# Editing a minibinder against UPF0248 protein B7L68_05985

The binder covered a helical stretch of UPF0248 protein B7L68_05985 from Thermoproteus, along with the adjoining loop and a nearby strand. This surface mixes basic and polar side chains with an exposed tryptophan. The starting design, an 84-residue minibinder, met it with three helices.

Target sequence: MGHTPRSSGRSSARGRLLRPDAGTSVNPIRGILNKLRWTGQRGSIVYVNRGSPGDLAEISTEELAEIGHGGFTTKSGAYIPYHRVVEIRDGEGKVLLKRRR

Starting binder sequence: QPPVDLEAVWNEAMSKAMVKARLAARNPGLKKKYVNEAVNIILSIYRSKLSPAEFAEKEKGEKDLRGFMSDMVDKLIKELEAAQ

Modelled complex:
């Protein structure tokens, strides 16, 4: 896993310091999930979850509690950072986002 | 009370927010003003279409509602600037 070699003063600041597209703060996943919520659409989210079959878990967007800046919480109290999300579909099964694991 | 068509509400809100986004793109010194106005318009439209209970439920699921809406407006502004 050692992909954070650049971290001098590693208080998680390296990831926040300078993004290549300076000025954008909206994670695309946050935008997708909020659009589903504010348009009344259901969807599903697949994310990396150690211990689940294939290390993936899937939840309905109805399980979302809070949609935050860096991740979302579920009604069961879990916090899922956006970088763990691998797929989002709408209620018709259309892929809205898909990433390689 | 007929069901609210949330896609129609979203489309209306984004269309009217786009008006303010264009003004912000043309007037960088007034960007904060127009972003704030756009967010107010978006929220006003949703408040007019949803019952208070429906609005409160959606607001509860968004930790920073105005921040989220501001970020969406900023994205619209950047898209307009890139298209110019």
């Amino acid at each position: 896993m050692g992909h954070t070699p650049r971290s001098s003063g590693r208080s998680s600041a390296r990831g926040r310091l300078l993004r290549p597209d300076a000025g954008t703060s909206v994670n695309p996943i946050r935008g997708i999930l909020n659009k589903l919520r504010w348009t009344g659409q259901r969807g599903s989210i697949v994310y990396v979850n150690r211990g689940s079959p294939g290390d993936l878990a899937e939840i309905s967007t109805e399980e979302l509690a809070e949609i935050g800046h860096g991740g979302f919480t579920t009604k069961s109290g879990a916090y899922i950072p956006y970088h763990r999300v691998v797929e989002i579909r709408d209620g018709e099964g259309k892929v809205l986002l898909k990433r390689r694991r | 009370q007929p069901p609210v068509d949330l896609e129609a509400v979203w489309n209306e809100a984004m269309s009217k927010a786009m008006v303010k986004a264009r003004l912000a793109a043309r007037n960088p010194g007034l960007k904060k003003k127009y972003v704030n106005e756009a967010v107010n318009i978006i929220l006003s439209i949703y408040r007019s279409k949803l019952s208070p209970a429906e609005f409160a439920e959606k607001e509860k699921g968004e930790k920073d509602l105005r921040g989220f809406m501001s970020d969406m407006v900023d994205k619209l502004i950047k898209e307009l600037e890139a298209a110019q």

All structures and outcomes here were computed, and no affinity was measured. Each candidate was made from and compared with the parent, the best design up to that point. Edits always refer to binder residues, and they were carried forward only when a candidate became the parent.

## 1. L65W and D71L

Both edits lay in the binder's third helix, where L65 rested against target W38 and D71 against target V26. The pair was predicted to be damaging, and the candidate could not be placed reliably on the target. A tryptophan may have crowded W38, or the lost charge may have mattered, but the two effects were not separated.

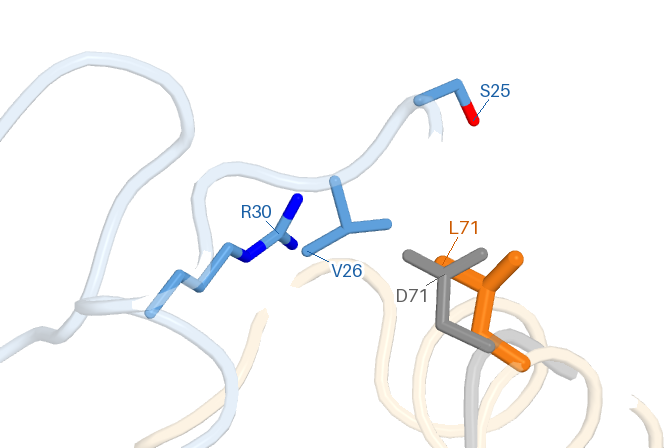
D71L near target S25, V26 and R30, with the old side chain gray, the new one orange and target residues blue. In every panel, a dashed line is a polar contact in that particular model; the text counts only contacts that most of the models share.

## 2. L6T

L6, in the binder's first helix, lay against target T39 and G40, where the target's helix gives way to a loop. With threonine there, predicted binding was much weaker, and no dependable arrangement of the complex emerged. Threonine is shorter, more polar and less suited to helices than leucine, so it probably covered this spot poorly.

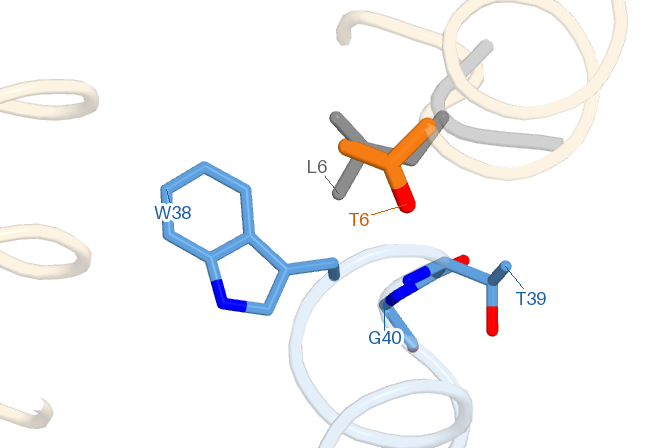
L6T beside target W38, T39 and G40.

## 3. W10N, F55Y and K63P

Binder W10, in the first helix, covered target K35, W38 and T39. In the third helix, F55 touched target W38, while K63 only grazed target E66 and I67. Together the edits were predicted to be highly damaging, and the binder's placement became uncertain. Losing a broad aromatic face and putting proline in a helix were both plausible causes.

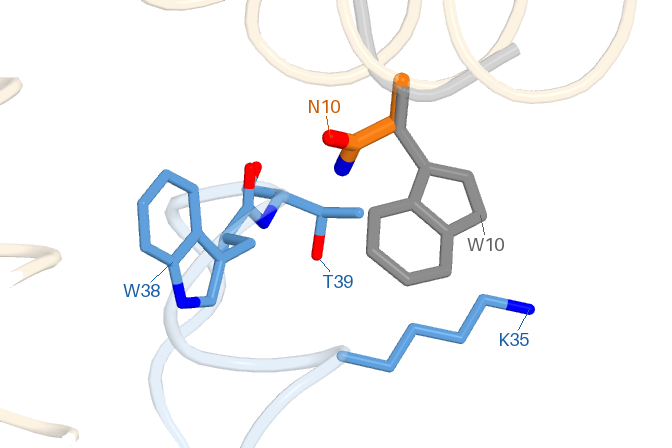
W10N beside target K35, W38 and T39.

## 4. L6Y

Tyrosine replaced the binder leucine that touched target T39 and G40. The modelled interaction got weaker, with no trustworthy pose to inspect. A rigid ring with a hydroxyl may have fitted the end of the target's helix less well than leucine's compact branch.

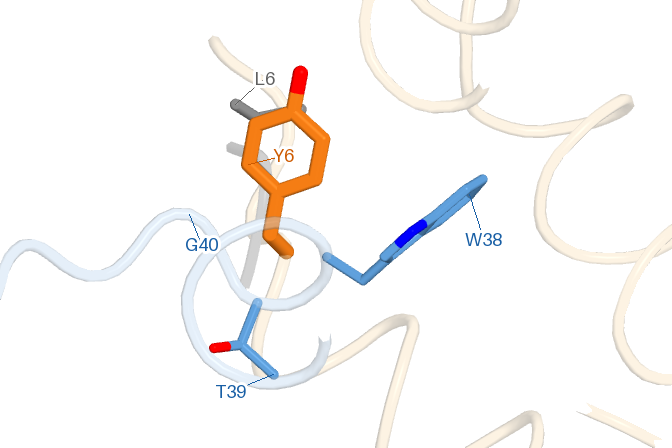
L6Y with target W38, T39 and G40.

## 5. Y46R

From the second helix, binder Y46 both leaned on target W38 and hydrogen-bonded to its backbone. Arginine was predicted to diminish binding sharply, and the complex had no well-defined geometry. Although arginine can donate hydrogen bonds, it probably could not replace a ring that packed while holding its hydroxyl in position. It also brought positive charge toward an already basic surface.

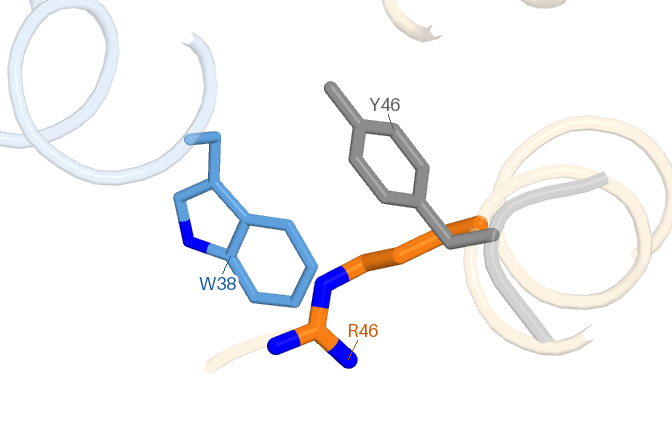
Y46R next to target W38.

## 6. L6A

This edit trimmed binder L6, the contact with target T39 and G40, to a methyl group. It was predicted to be harmful, and the docking was unreliable. Since alanine suits helices well, lost nonpolar contact was a likelier explanation than a disturbed backbone.

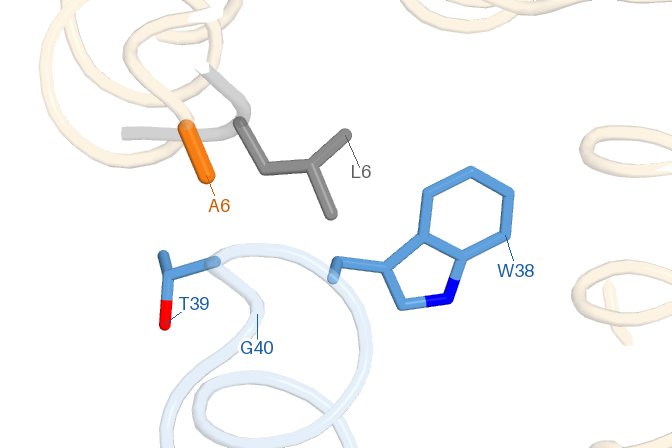
L6A near target W38, T39 and G40.

## 7. L6P

Proline took the place of binder L6, facing target T39 and G40. Predicted binding was far weaker, with no convincing placement. Proline lacks leucine's reach and may also have distorted the beginning of the first helix.

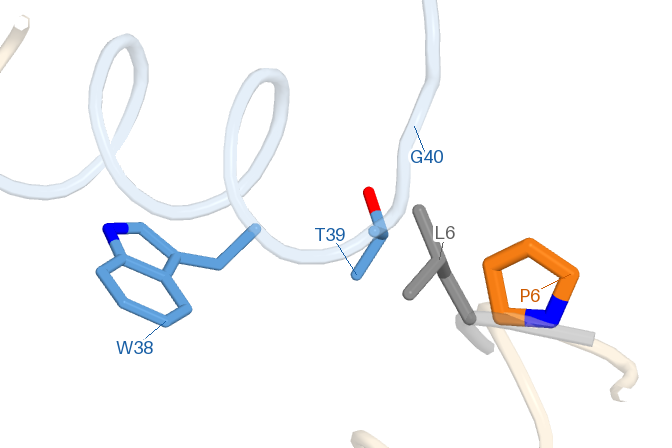
L6P alongside target W38, T39 and G40.

## 8. F68A and K78A

In the third helix, binder F68 pressed against target G31, N34 and W38, while K78 had no lasting contact. The double edit was predicted to be advantageous, and this candidate became the parent.

A68 only brushed target R30 and N34, and binder L6 lost touch with target G40. The contacts did not explain the gain. Removing the ring may have let the helices settle together more comfortably, but neither edit was tested alone.

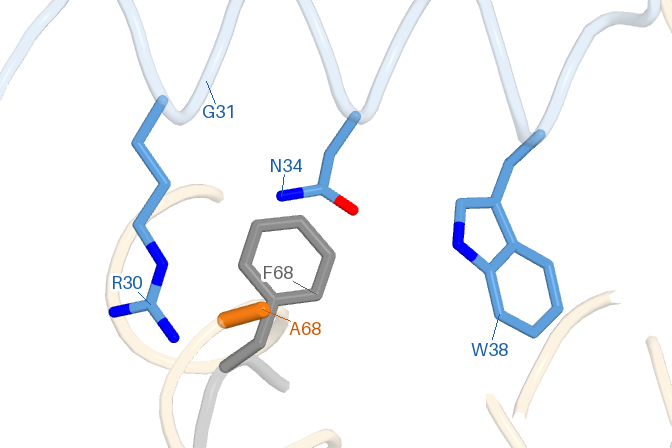
F68A among target R30, G31, N34 and W38.

## 9. K58D and E62I

Binder K58, in the third helix, lay along target W38. A turn later, E62 formed a salt bridge with target R30, hydrogen-bonded to N34 and touched I67. The modelled interaction got much weaker, and its geometry was unresolved. Isoleucine cannot make those polar bonds, and aspartate lacks lysine's long hydrocarbon stem, so either edit could have been responsible.

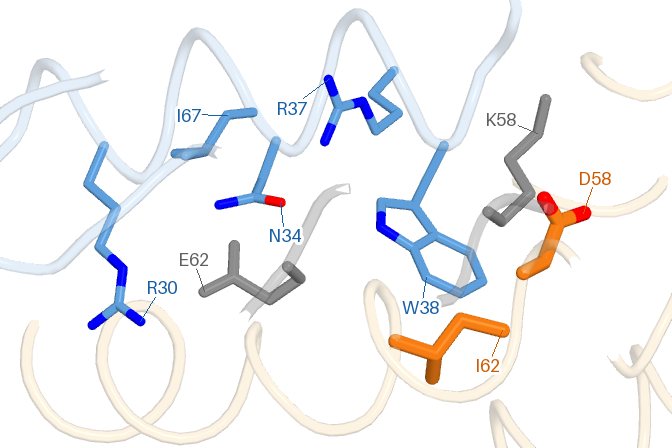
E62I and K58D with target R30, N34, R37, W38 and I67.

## 10. E62D

Binder E62, which engaged target R30, N34 and I67, was shortened by one carbon with its charge intact. This was predicted to boost binding, and D62 was carried into the new parent.

Aspartate kept the salt bridge, the hydrogen bond and the I67 contact, and also packed against target N34. The binder shifted, so that its D64 backbone hydrogen-bonded to target R30 and its A68 settled against the same arginine. The shorter acid probably drew the third helix into a closer fit.

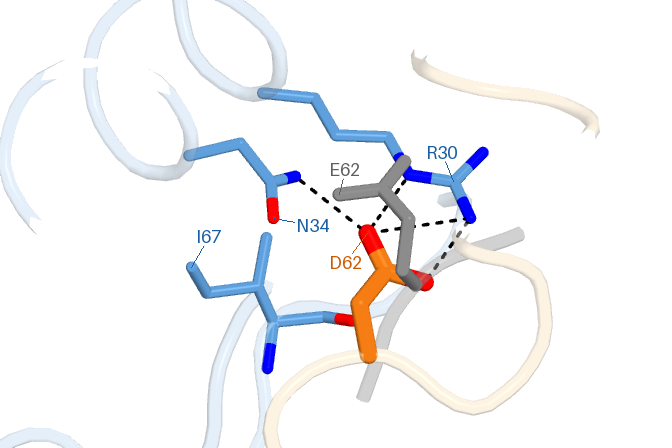
E62D facing target R30, N34 and I67.

## 11. K58Q, D62Q and Q84F

Binder K58 touched target W38, and D62 engaged target R30, N34 and I67. Q84, at the binder's C-terminus, had no regular partner. This combination was predicted to be very harmful.

In a shifted pose, Q58 still touched W38 and F84 found no steady contact, while Q62 kept only the hydrogen bond to N34. Binder G61 lost its backbone bond to target R37, and binder A68 left target R30. Neutralising the acid may have loosened this arrangement, though that edit was not isolated.

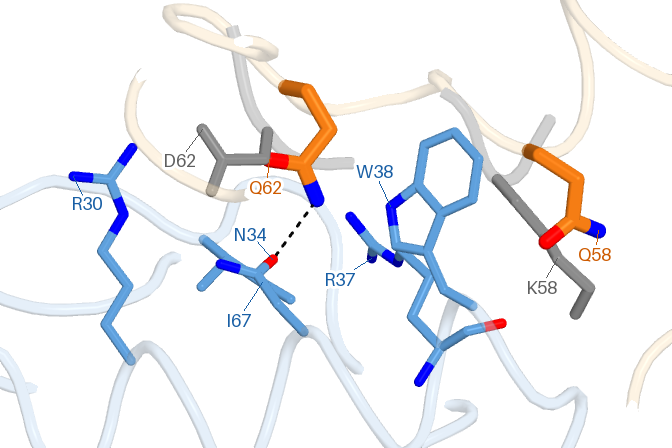
D62Q and K58Q near target R30, N34, R37, W38 and I67.

## 12. K58Y and A83R

Binder K58 rested on target W38, whereas A83, at the end of the third helix, made no consistent contact. With both changed, predicted binding was weaker.

Y58 packed on target R37 and W38 and hydrogen-bonded to R37, including its backbone. R83 gained no partner. The binder moved and its D71 reached target V26, but binder F55, D62 and A68 lost their packing on target W38, I67 and R30, respectively. The tyrosine's new contacts may have come at the expense of the wider fit.

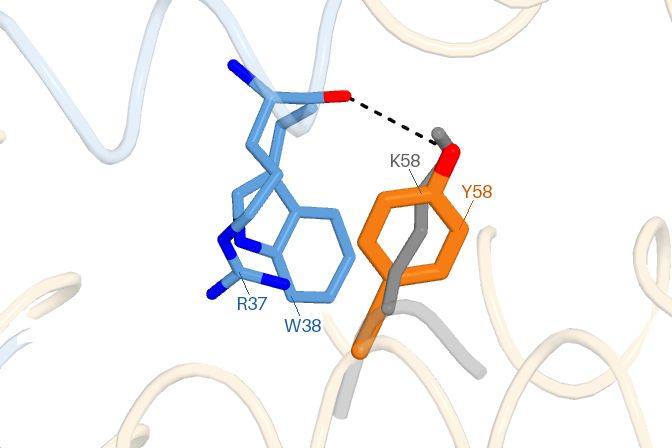
K58Y beside target R37 and W38.

## 13. L6I, W10M and M14F

All three edits were in the first helix. Binder L6 touched target T39 and G40, W10 covered target K35, W38 and T39, and M14 had no stable contact. The set was predicted to diminish binding greatly and gave no credible pose. Every replacement was hydrophobic, which suggested that shape mattered too, although no single edit could be blamed.

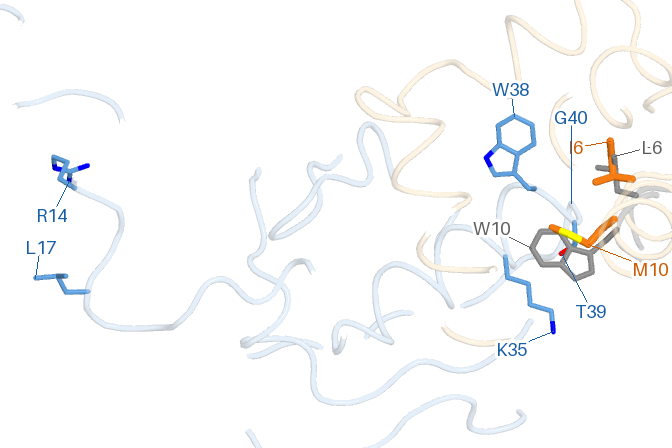
W10M and L6I with target residues including K35, W38, T39 and G40.

## 14. E7K

Binder E7, in the first helix, hydrogen-bonded to Q41 in the target's loop. Reversing its charge was predicted to be helpful, and the candidate took over as parent.

K7 packed against Q41 in place of the hydrogen bond. At the other end of the site, binder D71 touched target V26 and binder M72 touched target G31. Lysine's flexible stem may have suited the loop better, though the local contacts alone did not clearly account for the gain.

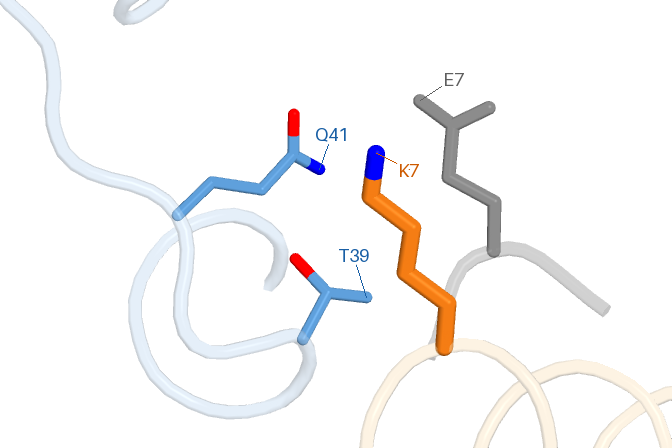
E7K next to target T39 and Q41.

## 15. K7F and D71F

Phenylalanines replaced binder K7, which lay on target Q41, and binder D71, which lay on target V26. The modelled interaction became far weaker.

F7 still touched Q41, and F71 spread over target V26, P28 and G31. Binder M72 reached target K35, but binder A68 lost target R30. The added nonpolar contact may not have repaid the loss of an acid near that arginine, though the ring at position 7 could also have been at fault.

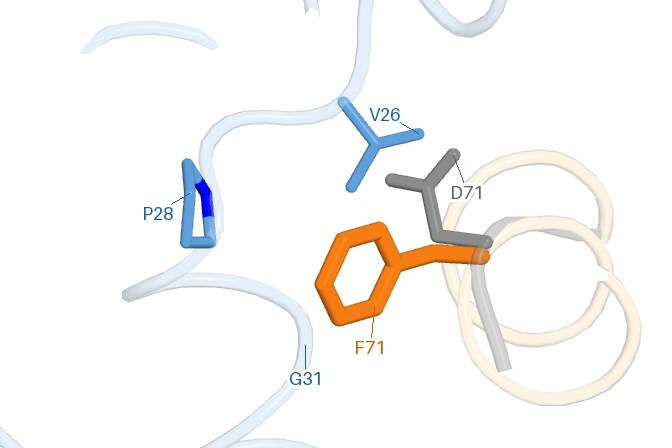
D71F with target V26, P28 and G31.

## 16. K58Y

Here tyrosine replaced binder K58, the neighbour of target W38, with no accompanying edit. It was predicted to be damaging.

Y58 again packed on target R37 and W38 and hydrogen-bonded to R37. Binder D71 gained a salt bridge with target R30, and binder M72 reached W38. However, binder F55 left W38, G61 lost its backbone bond to R37, and A68 left R30. In this setting the ring seemed to displace more useful contacts than it supplied.

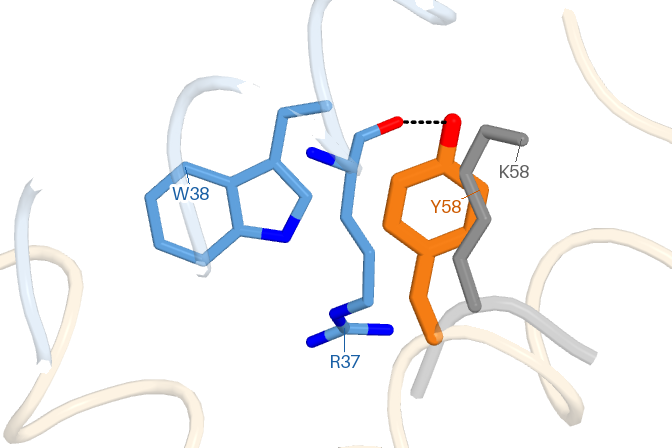
K58Y against target R37 and W38.

## 17. I45V, K58Y and G61H

Binder I45, in the second helix, had no persistent target contact, and K58 touched target W38. G61, in the third helix, hydrogen-bonded through its backbone to target R37 and I67. Predicted binding was stronger, and all three edits passed into the new parent.

H61 packed against R37 and hydrogen-bonded to it, while Y58 touched only W38 and V45 stayed out of contact. The pose shifted, bringing binder I42 and L43 onto W38 and binder K7 onto target T39. Binder F55 left W38, and binder D62 gave up its bonds to target R30 and N34.

Because K58Y alone had been unfavorable, its effect evidently depended on its companions. Histidine may have occupied R37 and left the tyrosine to W38, but a contribution from I45V could not be excluded.

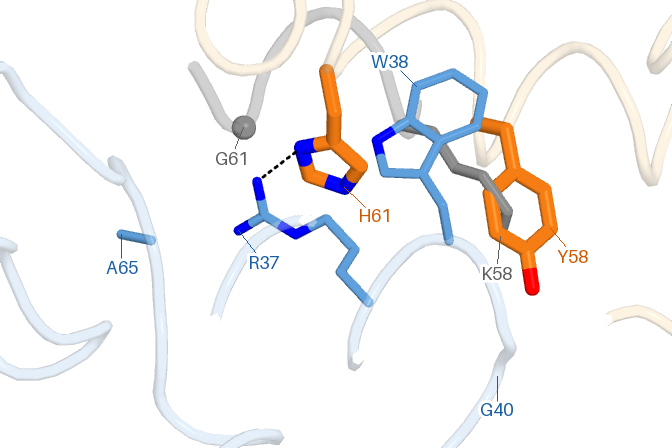
G61H and K58Y near target R37, W38, G40 and A65.

## 18. D64F, G67K and A78L

In the third helix, binder D64 formed a salt bridge with target R37, packed on the strand at E66 and I67, and hydrogen-bonded to the I67 backbone. Binder G67 bonded through its backbone to target R30, and A78 had no steady contact. The edits were predicted to be severely damaging.

The binder slid, placing F64 on target N34, K35 and W38 and K67 on target V26, with L78 still unengaged. Binder L6, K7 and Y58 gained contacts with target G40, T39 and R37, but binder I42 left target W38 and binder A68 left target N34. Losing the aspartate's hold on the strand was a plausible cause, as was putting a lysine near R30.

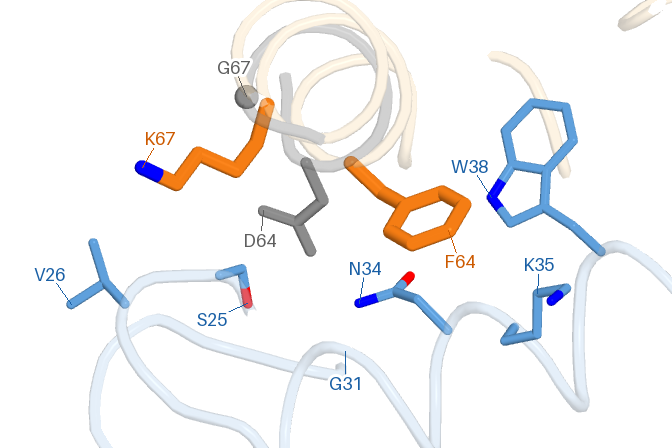
D64F and G67K with target S25, V26, G31, N34, K35 and W38.

## The final design

Candidate 17 was the best overall, with a confidently modelled interface and much stronger predicted binding than the starting design. It carried E7K, I45V, K58Y, G61H, E62D, F68A and K78A.

Final binder sequence: QPPVDLKAVWNEAMSKAMVKARLAARNPGLKKKYVNEAVNIILSVYRSKLSPAEFAEYEKHDKDLRGAMSDMVDKLIAELEAAQ

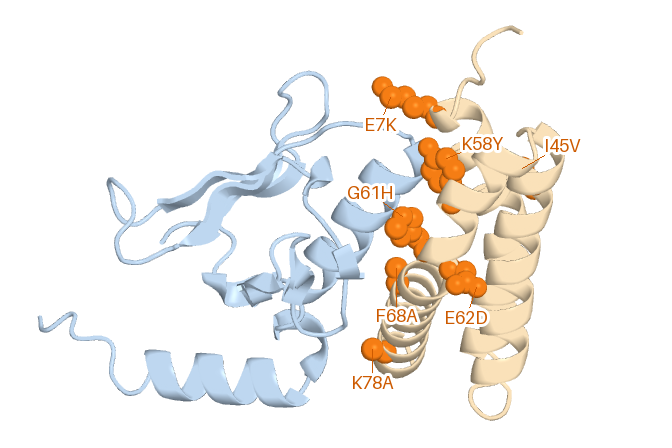
The final complex, with the target pale blue, the binder pale orange and side chains that differ from the start as orange spheres.

## What the predictions favor

The predictions favor enclosing target W38 with nonpolar and aromatic side chains, supplied here by binder W10, I42, L43, Y46, Y58 and L65. Y46 also bonded to its backbone, and arginine was a poor substitute. Y58 was favored only together with H61 and V45. At target T39 and Q41, the preferred arrangement was leucine at binder position 6, where smaller, polar, aromatic and proline replacements all fared worse, and lysine at position 7.

The target's arginines called for polar partners. Binder H61 and D64 held R37, with D64 also reaching the strand at E66 and I67. Binder D71 and the G67 backbone held R30, and binder K75 rested on target N27. A small A68 fitted against target R30 and N34, and several unfavorable candidates lost that R30 contact. Aspartate was preferred to glutamate at binder position 62, although its bonds did not survive the last accepted shift.

The predictions argue against proline in the contacting helices, replacing W10, and exchanging interface acids for hydrophobic residues, though much of that evidence came from combined edits. They also warn against judging a bulky residue by its own new contacts, since these often came with losses elsewhere.